Designing a nanobody against an aconitase X swivel domain-containing protein

The target was an aconitase X swivel domain-containing protein from Phyllobacteriaceae.

Target sequence, possibly a single domain of the protein: MTPSDVRTTGVDVLVPGQCCGKPMQIEPLSFWGGFDSSDGRVIDRFHPAHTISLTGHILFMAHARGSSSGASVLAEAIRLRTAPAAFCLLQRDAIIAIGAMVAQRLYALPCPVLVFRDADRWSDLATQNRLRIDATPDGVDIEA

Starting nanobody, numbered sequentially rather than by an antibody scheme: EVQLVESGGGLVQAGGSLRLSCVASGIPIGYHKLAWYRQPPGNERDWVATILYDKTRYADSVKGRFTVSRDNAKNTLYLQMNSLEPEDTATYYCWDNNYDIWGQGTLVTVSS

In silico complex, binder last:
């Protein structure tokens, strides 16, 4: 039991990786049609985050919306370094996970994807000023 | 133009209360992570409180005395400050995390 032994329980790692960034919570977004991979901004004019840059943020979103084409948009955004630094979800999401896994495999660029089983912990972490995430296939360490 | 404007600062005796307001214009703030910071004279800006949806978080030094809230219909963030101490003397700033913008600040002076 050391600093490295304190794992965040109740969190599943869909895609491992490391990052630091500011948490930002948004309503569910479709990356297909709602996000511009070229500049990292929300382009869905009906979304509350319309025009806001997601680039480099640790994104708190309950789940994604939209079609499987969102995976390719996310992978491209990771390649261009315009994507969120990480995803913190409340539901498993194949679109986000596949996009991040493809980018990791093709470009060696990290974008951890986590699923929280405890919505209160998820909400509390979203309020933090900055987070560090260290996610491995065996578990995750999240520090404020 | 996108602006945050703080108000409600002033001189208050120790043990007193003040309510600060931060009115946002040019942006809707209802879904944003919003915070209050304060800068004591001659010191760095310190985090005070954060609100995101229905969740709040407070610095240990103000917990139990300060309450952050917002009124989305008025596009306004509030800080209710109770049981004020001389150490709370500072310029108070609001901050919108999503846009990374700051207000100009409002001065609170707590006399002993």

All structures and binding effects described here were computed, not measured.

Step 1. K33S in CDR1 with N98W in CDR3 was predicted to be a large regression from the starting design, the initial reference. Binder K33 had hydrogen-bonded to the backbone of target P23, A126 and Q128 and rested against T127, while binder N98 had touched target M24. The variant could not be placed reliably and was dropped, with neither mutation separately to blame.

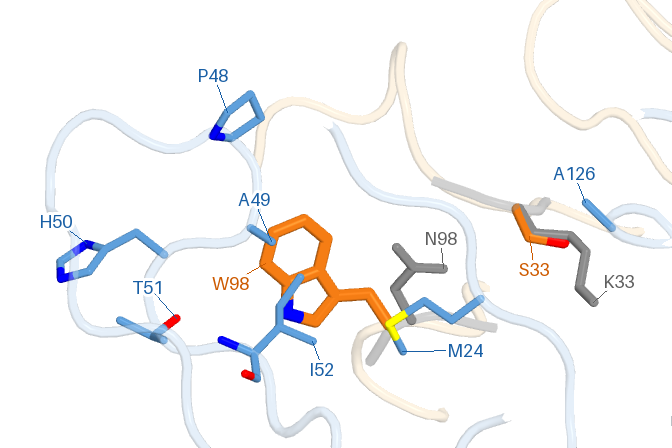
K33S and N98W laid onto the earlier pose near target M24, I52 and A126, with old side chains gray, new ones orange and target residues blue. Dashes in these pictures mark polar contacts in a single prediction; the discussion ignores those that don't recur across predictions.

Step 2. L52F in CDR2, set against the reference, came out far worse in predicted binding. Binder L52 had nestled against target Q25, A126 and T127, whereas the phenylalanine variant had no dependable binding mode. The larger, rigid ring may not have fitted, and leucine stayed.

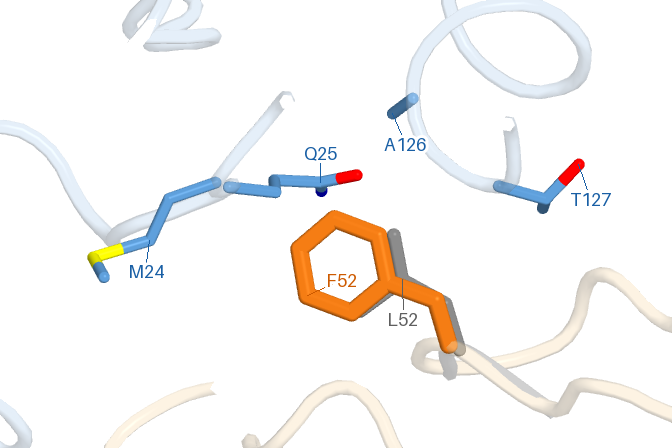
L52F laid onto the earlier pose beside target Q25, A126 and T127.

Step 3. The computed binding outcome for Y99I in CDR3, compared with the reference, was a gain. Tyrosine had hydrogen-bonded to target T51 and packed against I52, while isoleucine only grazed I52. Binder Y31 also lost its contact with target E27. These losses did not explain the gain, but Y99I entered the reference.

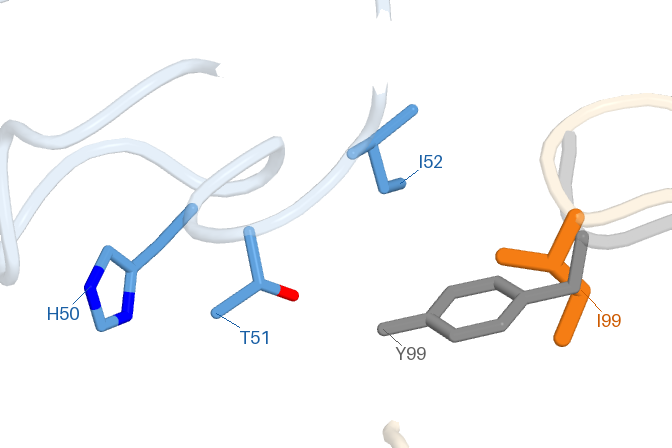
Y99I beside target H50, T51 and I52.

Step 4. Taken on its own, Y31S in CDR1 appeared to disfavor modelled binding strongly. The tyrosine had lain against target P48, and with serine no convincing complex emerged. Aromatic rings pack well on proline, and serine was probably too small to substitute. Y31 was retained.

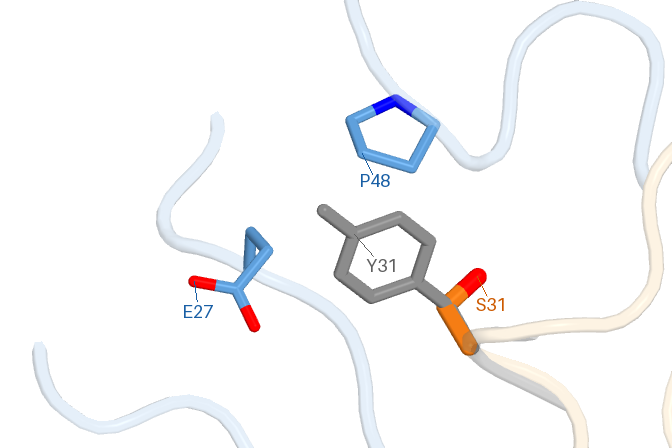
Y31S laid onto the earlier pose near target E27 and P48.

Step 5. Relative to the reference, H32V in CDR1 with N98W made the nanobody a better predicted binder. Where asparagine had touched only target M24, tryptophan spread across M24, I26, P48, A49 and I52. Binder H32 had brushed target I52, and valine made no lasting contact. Binder Y31 regained target E27, while binder N97 lost its hydrogen bond to the target's P23 backbone. Covering a nonpolar patch with a broad ring was a plausible source of the gain, but neither mutation was tested alone. Both were carried forward.

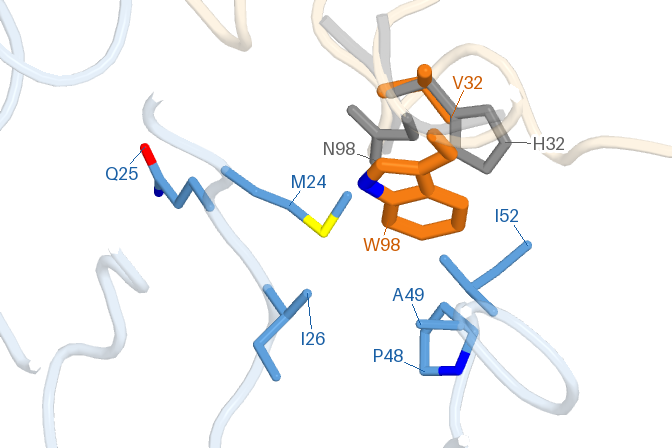
H32V and N98W with target M24, I26, P48, A49 and I52.

Step 6. N97Q in CDR3 was computed to be a steep regression from the reference. Asparagine had only skimmed target P23, M24 and H57, yet the glutamine variant could not be positioned with confidence. Such light contacts did not explain the loss, though the longer side chain might have crowded the interface or disturbed the loop. N97 stayed.

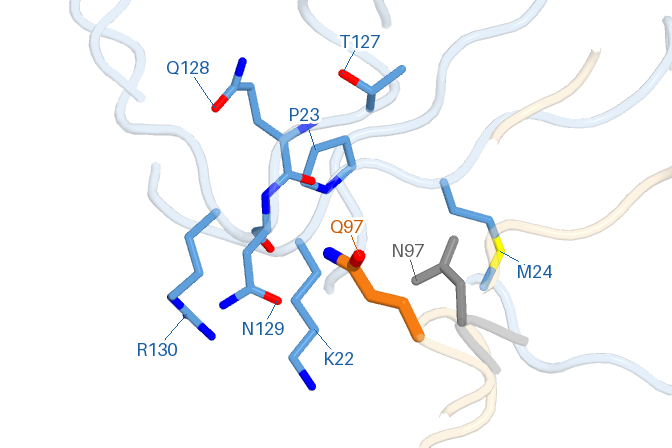
N97Q laid onto the earlier pose near target K22, P23 and M24.

Step 7. K33L, weighed against the reference, was predicted to bind far worse, and no reliable pose was found. Leucine lacked the amino group that had donated hydrogen bonds to the backbone of target P23, A126 and Q128. Lysine was kept, and this single mutation suggested that its removal could also have accounted for step 1.

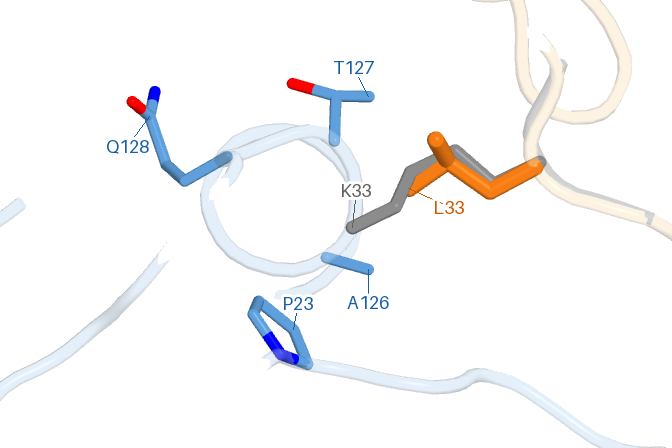
K33L laid onto the earlier pose among target P23, A126, T127 and Q128.

Step 8. For the reversion I99Y, the predicted binding outcome against the reference was a gain, so tyrosine was restored. Both residues packed against target I52, and the earlier hydrogen bond to T51 did not return, so the contacts offered no explanation. The preference had reversed since step 3, suggesting that it depended on the surroundings, which now included binder V32 and W98.

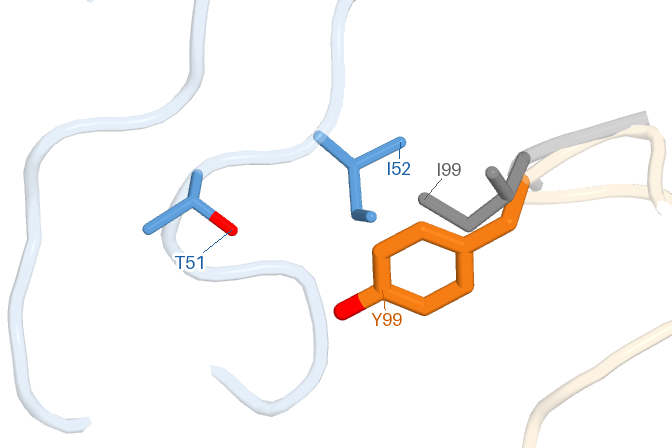
I99Y beside target T51 and I52.

Step 9. By itself, Y99R appeared to favor computed binding and joined the reference. Arginine lay against target I52 as tyrosine had, presumably through the nonpolar stem of its side chain. No new salt bridge or hydrogen bond appeared, leaving the cause of the gain unclear.

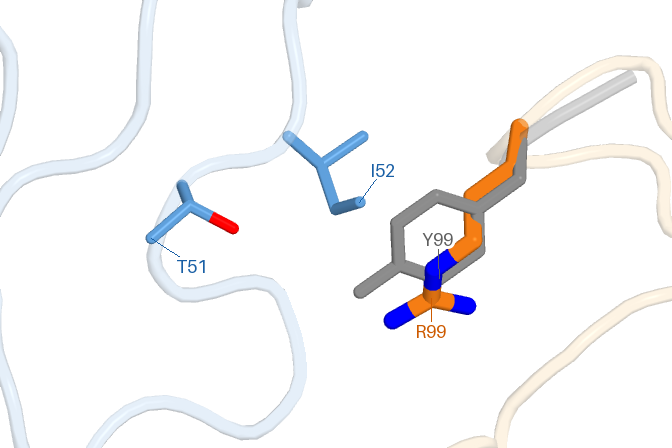
Y99R beside target T51 and I52.

Step 10. Compared with the reference, K55S with R57N in CDR2 made the nanobody a far poorer predicted binder. Binder K55 had formed salt bridges with target D120 and D124 and touched S123, all helical residues. Binder R57 had hydrogen-bonded to target T127 and N129 and packed against T127 and Q128. The variant had no trustworthy pose and was discarded. Short, neutral side chains probably lacked the reach and charge needed, although the two effects could not be separated.

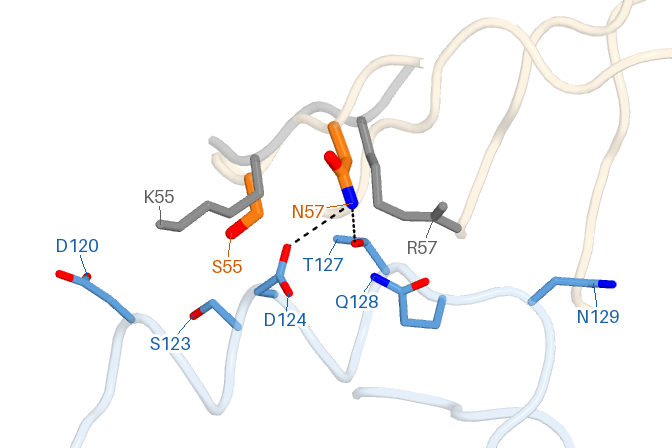
K55S and R57N with target D120, D124, T127 and N129.

Step 11. R57E with W98R was modelled as a large regression from the reference, with no credible placement on the target. Glutamate could not donate the hydrogen bonds that binder R57 had offered around target T127, and arginine at 98 would have brought charge to the nonpolar patch around target M24. Either could have been responsible, and neither was kept.

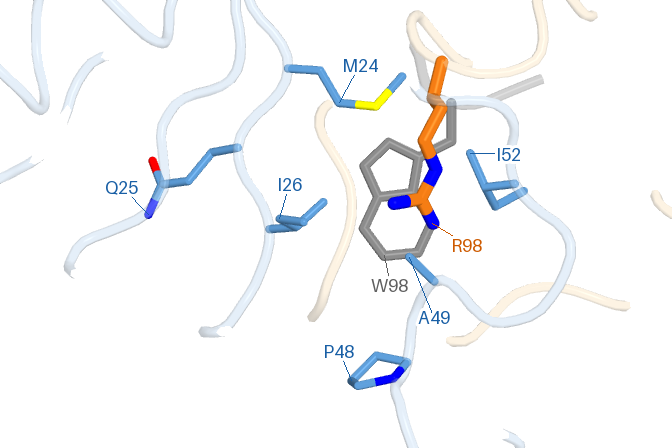
W98R laid onto the earlier pose over target M24, I26, P48 and I52.

Step 12. K55R, set against the reference, came out about equivalent in predicted binding. Arginine preserved the salt bridges to target D120 and D124 and the contact with S123, adding some packing against D120. Positive charge seemed to matter more than exact shape here. The reference kept lysine.

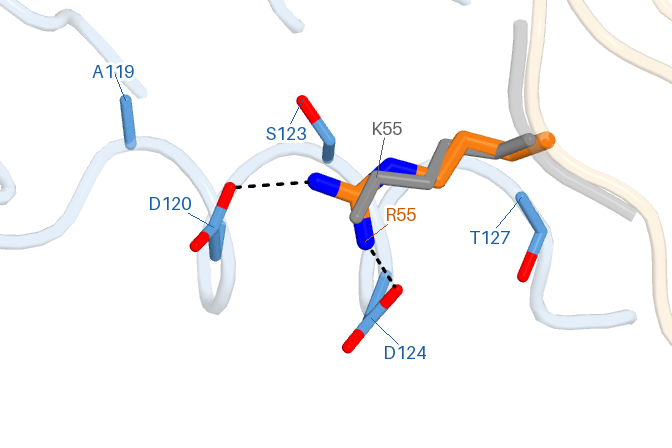
K55R beside target D120, S123 and D124.

Step 13. The expected binding outcome for W98Y, measured in the model against the reference, was a loss. Tyrosine still touched target M24 and I52 and added a hydrogen bond to the Q25 backbone, but gave up I26, P48 and A49. Elsewhere, the backbone of binder N97 gained a hydrogen bond to target K22, and binder R57 lost its bond to target N129. The new polar contacts apparently did not repay the lost coverage, and W98 stayed.

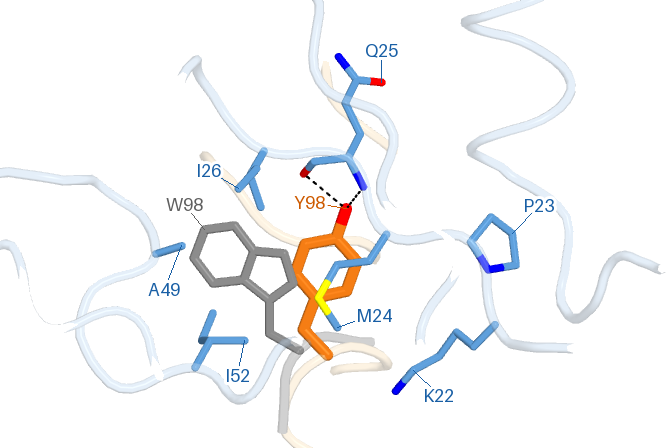
W98Y with target M24, Q25, I26, A49 and I52.

Step 14. Taken together, K55R and W98Y appeared to disfavor predicted binding and were set aside. Binder R55 packed against target D120, S123 and T127 but kept a salt bridge only with D120. Binder Y98 again bonded to the target's Q25 backbone and covered less than tryptophan. Steps 12 and 13 pointed to W98Y as the likelier cause.

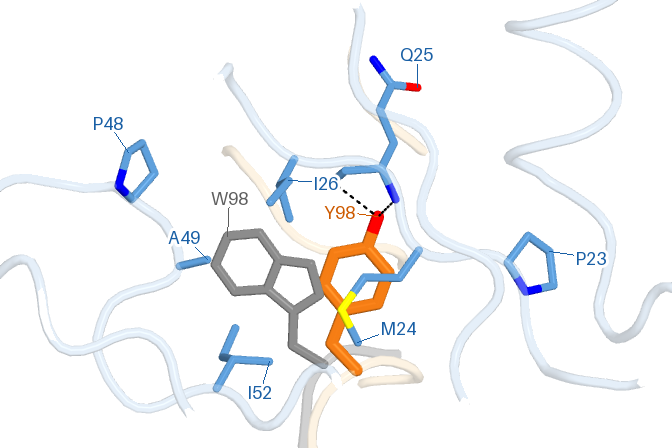
W98Y with target M24, Q25, I26, P48 and I52.

Step 15. Relative to the reference, L52S made the nanobody a poorer predicted binder. Serine lost leucine's contact with target A126 and scarcely reached Q25 and T127. Neighboring binder Y53 gained packing on target E27 and a hydrogen bond to its backbone, apparently too little to compensate. Leucine stayed, and with step 2 this suggested a site suited to a medium-sized nonpolar residue.

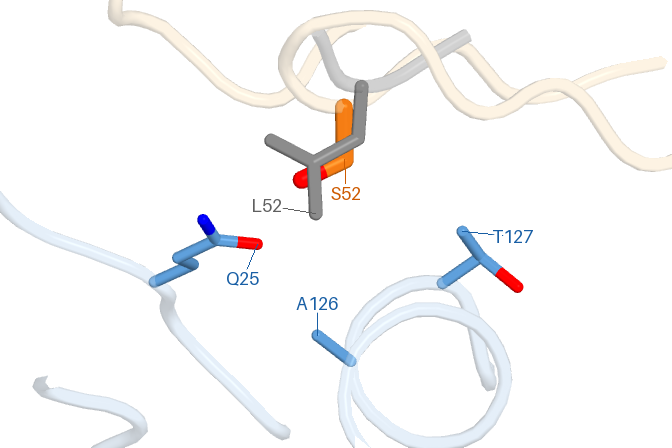
L52S beside target Q25, A126 and T127.

The best design overall came from step 9 and carried H32V, N98W and Y99R. It had a confidently modelled interface and was predicted to bind far better than the start.

Final sequence: EVQLVESGGGLVQAGGSLRLSCVASGIPIGYVKLAWYRQPPGNERDWVATILYDKTRYADSVKGRFTVSRDNAKNTLYLQMNSLEPEDTATYYCWDNWRDIWGQGTLVTVSS

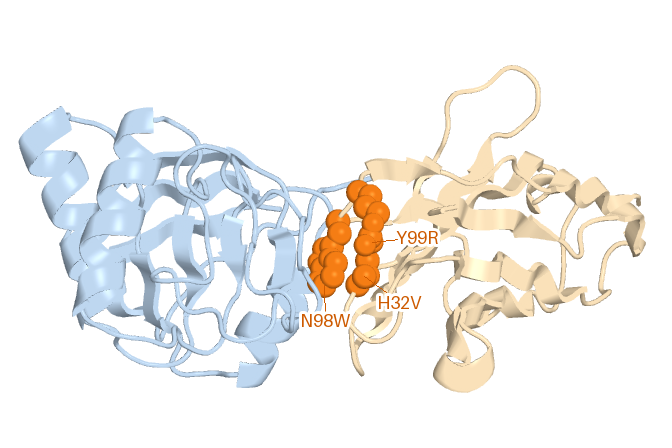
The final complex, with the target pale blue, the binder pale orange and the side chains changed by H32V, N98W and Y99R as orange spheres.

Against this target, the predictions favored broad nonpolar packing alongside long, positively charged side chains. For packing, they preferred binder W98 over target M24, I26, P48, A49 and I52, binder Y31 against target P48, and binder L52 against target Q25, A126 and T127. For polar contacts, they favored binder K33 at the backbone of target P23, A126 and Q128, and lysine or arginine at 55 facing target D120 and D124. Binder R57 bonded to target T127 and N129, though it was never mutated alone. Binder Y53, on target Q25 and E27, and framework W47, on target N129, went untested. Binder position 99 accepted varied side chains against target I52, with arginine preferred in the final setting.

The predictions argued against shrinking binder residues 31 or 98, making 33 nonpolar, putting a bulky ring or a small polar residue at 52, neutralizing 55 and 57 together, and lengthening N97, however light its contacts looked.